# Tuning a helical minibinder against a Pseudomonas HEAT repeat protein

A tyrosine stands amid the helices of the target site, with leucines and small alanines nearby and charged residues toward the edges. The target is a HEAT repeat-containing protein from Pseudomonas, possibly a single domain of it, and the binder is a 63-residue minibinder.

Target sequence: MSREDLDNFRALDDSRKIEFLAHVDEFLELDFATFLAWLACDPEQDDLLRIEAIKVIGLYKGNYDGHLIQQKILSLALEQDEDDEIRVYAFNAVSHLEVSNAEIDASAQTVLSDEYILIKAAAFSLIAQHKHLLVAQAALRAIQGDEEFGKAARRELGTLS

Starting binder: MEKLKKRFEEVKENAGSMTSEEKYNEFFYVLFNLSREDGGLDTEEERKLSREILEFRVKALTS

The structures here are computed, and every reported effect on binding comes from calculation rather than experiment. The binder meets the target mainly through its second and third helices. Each candidate is built on the running best, which at first is the starting binder.

## Candidate 1: Gly40Thr

Gly40Thr yields a binder predicted to grip the target about as firmly as the running best. The loop glycine only grazes target Ile18 and Ala22, and threonine finds no lasting partner. Elsewhere, binder Arg47 gains a salt bridge to target Glu85, while binder Arg51 loses its hydrogen bond to target Tyr116. These shifts may offset each other. The change is not kept.

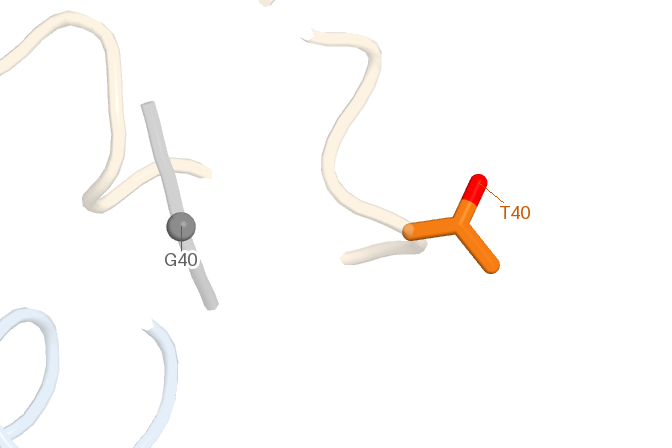
Gly40Thr, with the old binder laid onto the new pose and no target residue near enough to draw; close-ups show old side chains in gray, new ones in orange and target residues in blue. Only one of the repeated predictions is pictured each time, with dashes for its possible hydrogen bonds; the text counts only contacts that most of the models share.

## Candidate 2: Arg36Asp

Predicted consequence of Arg36Asp: greatly weakened binding. From helix 2, the arginine hydrogen-bonds to the backbone of target Leu21, Ala22 and Val24 and lies against Ala22 and Leu59. The variant cannot be placed reliably on the target, so its contacts are unknown. Aspartate holds its charge very close to its own backbone, which may suit this spot poorly. Arg36 stays.

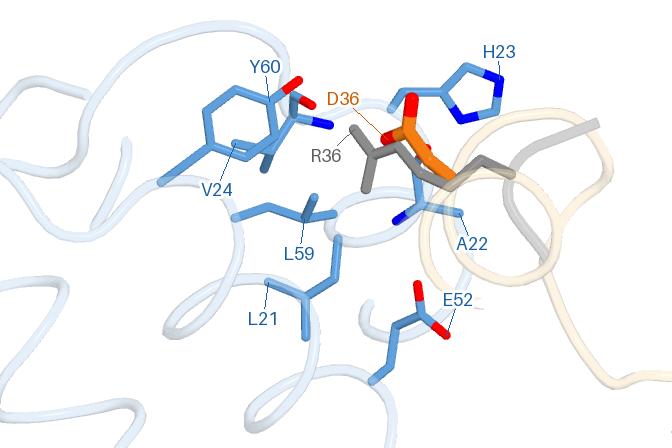
Arg36Asp, laid onto the earlier design's pose, near target Leu21, Ala22, Val24 and Leu59.

## Candidate 3: Leu31Arg

Annotation for Leu31Arg: strongly affinity-reducing in the model. The helix 2 leucine rests against the ring of target Tyr89, and with arginine no dependable binding arrangement emerges. A long, charged side chain is probably a poor replacement for this compact nonpolar contact. The change is dropped.

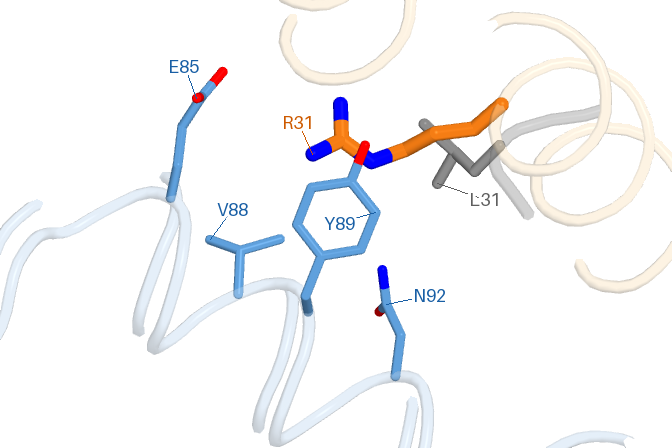
Leu31Arg beside target Glu85, Val88, Tyr89 and Asn92.

## Candidate 4: Tyr24Phe

Flag on Tyr24Phe: predicted affinity is roughly unchanged. The helix 2 tyrosine touches target Ser125, Ala128 and Gln129 and hydrogen-bonds to Glu156. Phenylalanine, lacking the hydroxyl, gives up that bond and settles against target Ser95 and Gln129. The bond to Glu156 therefore looks dispensable, although a new salt bridge from binder Arg47 to target Glu85 may compensate. The running best stands.

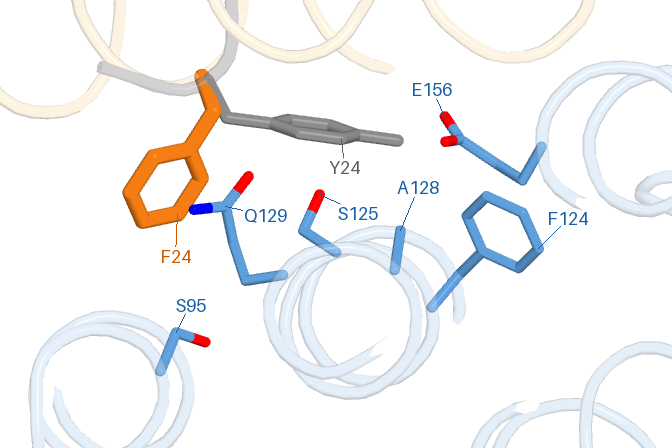
Tyr24Phe among target Ser95, Ser125, Ala128, Gln129 and Glu156.

## Candidate 5: Leu54Lys

Leu54Lys yields a binder expected to grip the target far less firmly than the running best. This helix 3 leucine nestles against target Val88 and Leu118, and the lysine variant has no trustworthy placement. Those nonpolar neighbours offer a charge nothing in return for the water it would shed, which plausibly explains the loss. Leu54 stays.

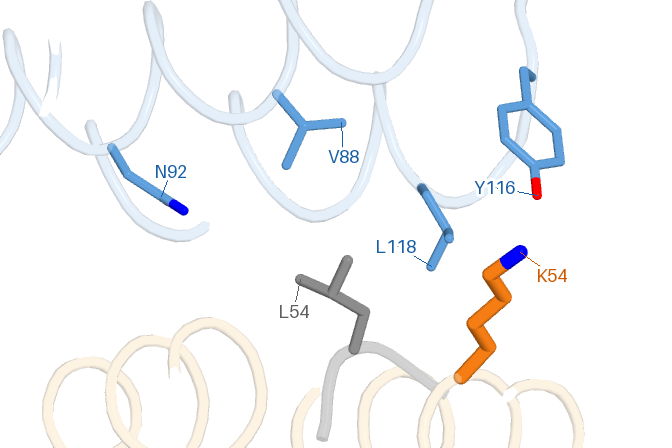
Leu54Lys near target Val88, Asn92, Tyr116 and Leu118.

## Candidate 6: Phe32Tyr, Arg51Leu, Leu54Phe

Predicted consequence of Phe32Tyr, Arg51Leu and Leu54Phe together: much weaker binding. In the running best, Phe32 on helix 2 is surrounded by target Lys55, Leu59, Tyr89, Asn92 and Ala93. Arg51 on helix 3 hydrogen-bonds to target Tyr116 and, like Leu54, touches Leu118.

The variant's position on the target is uncertain. An added hydroxyl in an enclosed site, a lost hydrogen bond or extra bulk at 54 could each be responsible. None of the changes is kept.

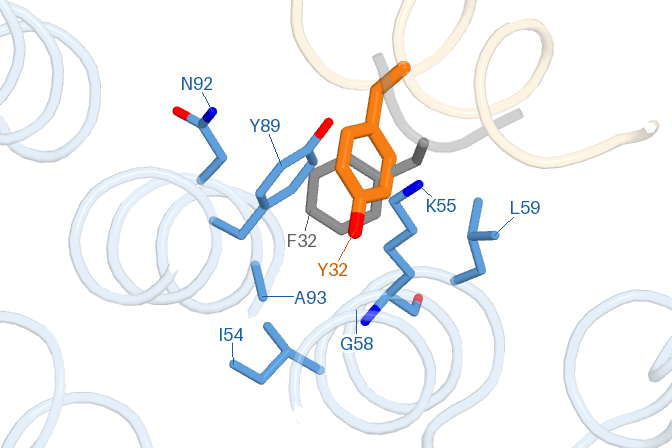
Phe32Tyr, laid onto the earlier design's pose, among target Lys55, Leu59, Tyr89, Asn92 and Ala93.

## Candidate 7: Tyr24His, Arg57Gln, Ala60Ile

Annotation for Tyr24His, Arg57Gln and Ala60Ile: affinity-enhancing, by prediction. His24 exchanges the tyrosine's bond to target Glu156 for hydrogen bonds to Ser95 and His96, and still touches Gln129. On helix 3, Gln57 bonds to target Ser125, whereas the arginine bonds to Asn92. Ile60 preserves the alanine's backbone bond to target Arg155.

Mid-sized polar side chains may fit this serine-bearing surface better, though the credit cannot be divided. This candidate becomes the running best.

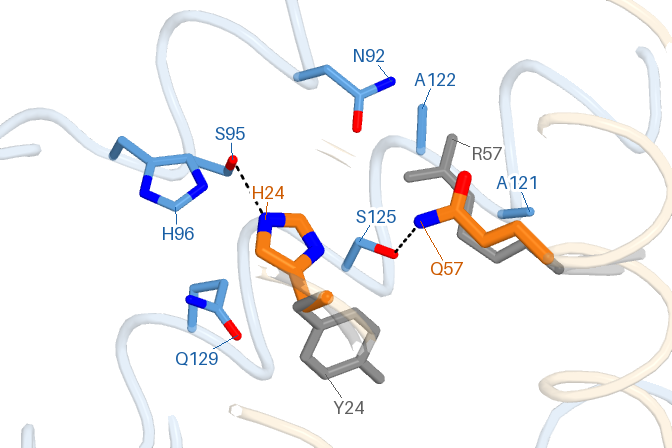
Tyr24His and Arg57Gln with target Asn92, Ser95, His96, Ser125 and Gln129.

## Candidate 8: Phe27Leu

Flag on Phe27Leu: a predicted affinity gain. Neither side chain at this helix 2 position makes lasting contact with the target, so contacts do not explain the result. The smaller residue might let the binder's own helices settle differently. Leu27 joins the running best.

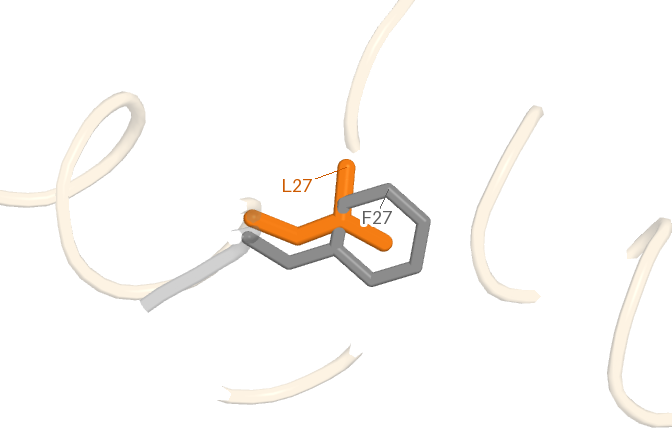
Phe27Leu, with no target residue close enough to draw.

## Candidate 9: Arg36Phe, Leu61Phe, Ser63Asn

Arg36Phe, Leu61Phe and Ser63Asn yield a binder modelled to grip the target less firmly than the running best. Phenylalanine at 36 cannot make the arginine's hydrogen bonds and lies instead against target Ile18, Leu48 and Glu52. Neighbouring binder Ser35 loses its bonds to target Glu52 and Lys55.

At the end of helix 3, Phe61 keeps target Phe124 and Phe149 and trades Ala121 for Ser125 and Ala152. Terminal Asn63 loses the backbone bond to target Arg155 and only brushes Lys151. The new packing apparently fails to repay the lost polar contacts, and the set is dropped.

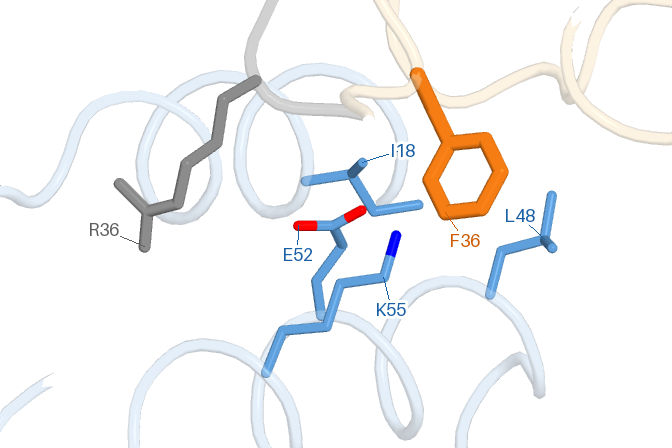
Arg36Phe, with the old binder laid onto the new pose, near target Ile18, Leu48, Glu52 and Lys55.

## Candidate 10: Phe32Leu, Val58Ala, Leu61Met

Predicted consequence of Phe32Leu, Val58Ala and Leu61Met: sharply weakened binding. Leu32 touches target Lys55, Gly58 and Leu59 but no longer reaches Tyr89, Asn92 or Ala93. On helix 3, Ala58 merely skims target Ile117 and Leu118, where valine sits snugly. Met61 keeps the leucine's partners and adds target Ser125. Underfilled space at 32 and 58 is a likely cause, though neither change is tested alone. The running best is unchanged.

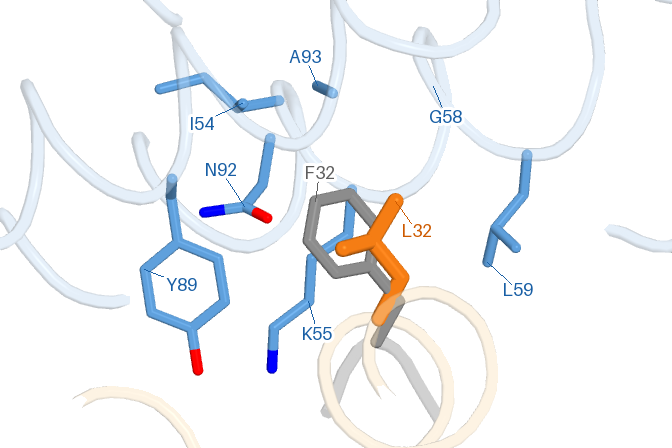
Phe32Leu among target Lys55, Gly58, Leu59, Tyr89, Asn92 and Ala93.

## Candidate 11: Leu31Arg, Leu54Tyr, Ile60Val

Annotation for Leu31Arg, Leu54Tyr and Ile60Val: a large computed reduction in affinity. Arg31 makes only glancing contact with target Tyr89. Tyr54 lies against target Val88 and Leu118 and hydrogen-bonds to the backbone of Leu118 and Ala122, while Val60 loses the backbone bond to Arg155. The bonds from binder His24 to target His96 and from binder Gln57 to target Ser125 also disappear. Leu31Arg is the leading suspect, given its effect alone in candidate 3. Nothing carries forward.

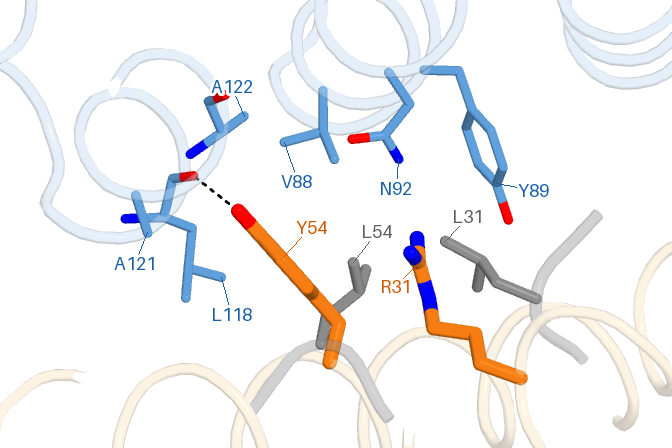
Leu54Tyr and Leu31Arg with target Val88, Tyr89, Asn92, Leu118 and Ala122.

## Candidate 12: Phe28Met, Glu44Pro, Leu61Thr

Flag on Phe28Met, Glu44Pro and Leu61Thr: a gain in predicted affinity. On helix 2, Met28 keeps target Asn92 but gives up the phenylalanine's contacts with Gly58, Leu59 and His96. Thr61 retains target Phe124 and Phe149 and releases Ala121. Position 44, in helix 3, has no steady target partner before or after.

Binder His24 loses its bond to target His96 but now lies against Ser95 and Ser125, and binder Asn25 gains a hydrogen bond to target Gln129. Slimmer side chains may let helix 2 seat better, but no single change can be credited. All three enter the running best.

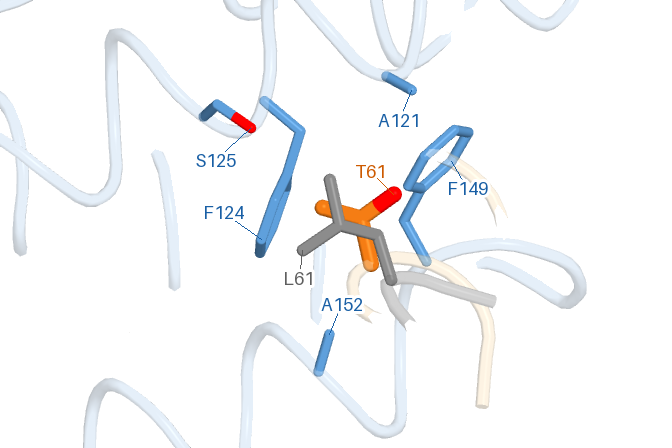
Leu61Thr beside target Ala121, Phe124, Ser125 and Phe149.

## Candidate 13: Asn25Tyr

Asn25Tyr yields a binder predicted to hold the target far more loosely than the running best. The helix 2 asparagine's bond to target Gln129 is lost, and tyrosine finds no stable partner. The binder shifts, and its His24 comes away from target Ser95 and Ser125. Earlier designs manage without the Gln129 bond, so the bulky ring may also be disturbing the fit. Asn25 stays.

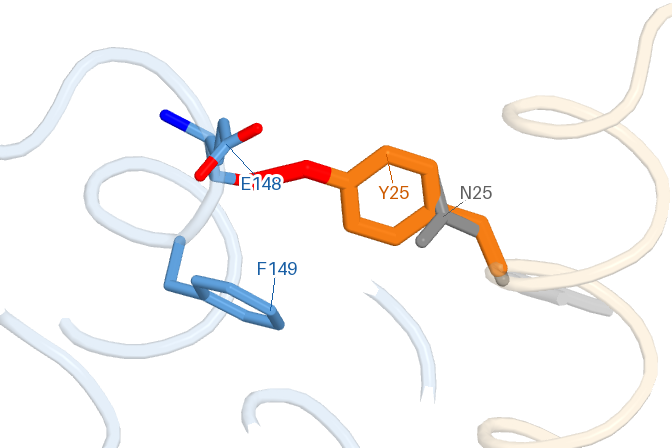
Asn25Tyr, with the old binder laid onto the new pose, near target Glu148 and Phe149.

## Candidate 14: Arg36Glu

Predicted consequence of Arg36Glu: binding largely preserved. Glutamate gives up the arginine's bonds to the backbone of target Ala22 and Val24 and only grazes Ala22 and His23. Binder Ser35 regains its bond to target Lys55.

Arginine is thus not essential in this design, and negative charge alone does not explain candidate 2. Glutamate's extra length or the intervening changes may account for the difference. The running best keeps Arg36.

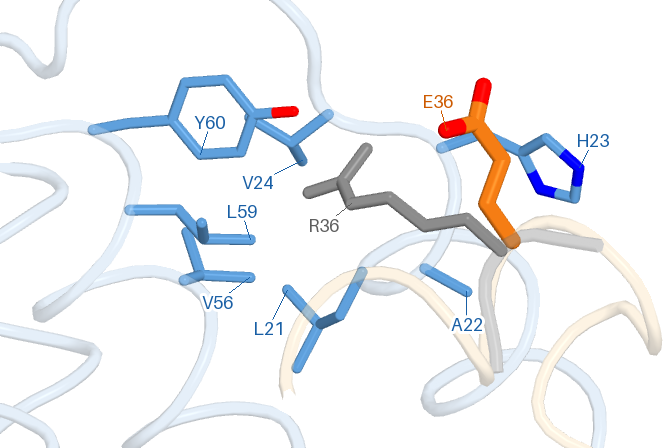
Arg36Glu near target Ala22, His23, Val24 and Leu59.

## Candidate 15: Leu54Trp

Annotation for Leu54Trp: expected to be affinity-reducing. Tryptophan keeps target Val88 and Leu118 and extends to Glu85 and Tyr89, but binder His24 loses its packing against target Ser95 and Ser125. The large ring may nudge the binder out of its seat, so broader local contact need not help. The change is dropped.

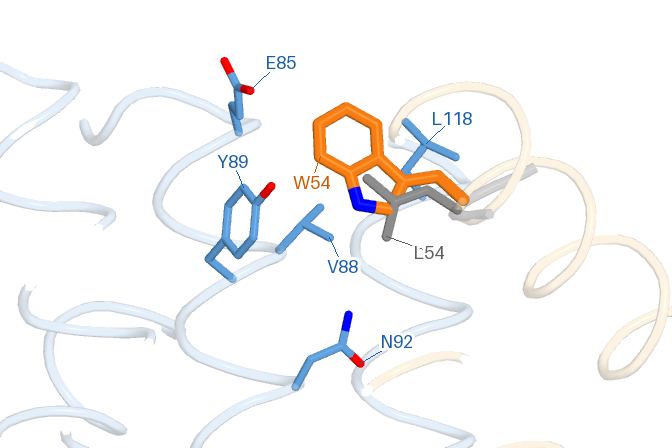
Leu54Trp among target Glu85, Val88, Tyr89 and Leu118.

## Candidate 16: Arg36Glu, Leu54Gln, Glu55Ala

Flag on Arg36Glu, Leu54Gln and Glu55Ala: a large predicted affinity loss. No reliable bound arrangement is found. Arg36Glu is tolerated alone, and Glu55 on helix 3 only brushes target Leu118. Suspicion therefore falls on Leu54Gln, which would bring a polar amide to target Val88 and Leu118, although the change is not isolated. The running best stands.

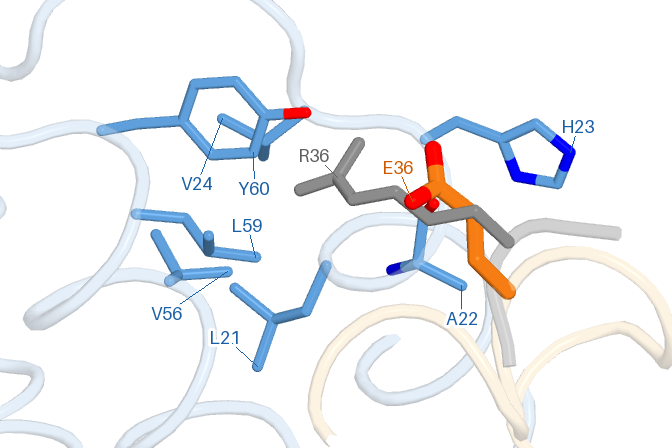
Arg36Glu with target Leu21, Ala22, His23, Val24 and Leu59.

## What this target wants from a binder

The best design overall is candidate 12, which carries Tyr24His, Phe27Leu, Phe28Met, Glu44Pro, Arg57Gln, Ala60Ile and Leu61Thr. It is predicted to bind far better than the starting binder, and its interface is modelled with confidence.

Final binder: MEKLKKRFEEVKENAGSMTSEEKHNELMYVLFNLSREDGGLDTPEERKLSREILEFQVKITTS

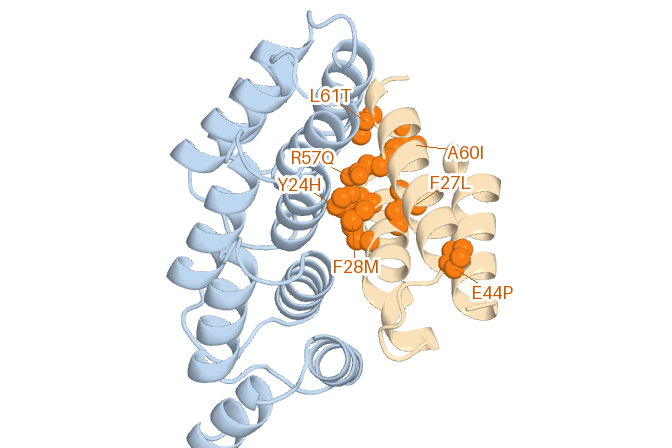
The final complex, with the target in pale blue, the binder in pale orange and side chains that differ from the start as orange spheres.

The predictions favor a well-fitted nonpolar centre. Binder Leu31 covers target Tyr89, Phe32 fills the space between target Leu59, Tyr89 and Ala93, and Leu54 and Val58 meet target Val88, Ile117 and Leu118. The evidence is most direct at 31 and 54, where single changes are tested.

Around this centre, the predictions favor modest polar side chains: binder His24 for target Ser95, Asn25 for target Gln129, and Gln57 for target Asn92 and Ser125. Threonine suffices at 61, beside target Phe124 and Phe149, and the backbone at 60 and 63 bonds to target Arg155. Leucine is preferred to phenylalanine at 27, away from the target, while position 36 accepts arginine or glutamate in the final design.

The predictions argue against arginine at 31, charge or extra bulk at 54, tyrosine at 25 and, at least in the starting design, aspartate at 36. Less directly, they also disfavor a polar amide at 54 and shrinking the side chains at 32 and 58.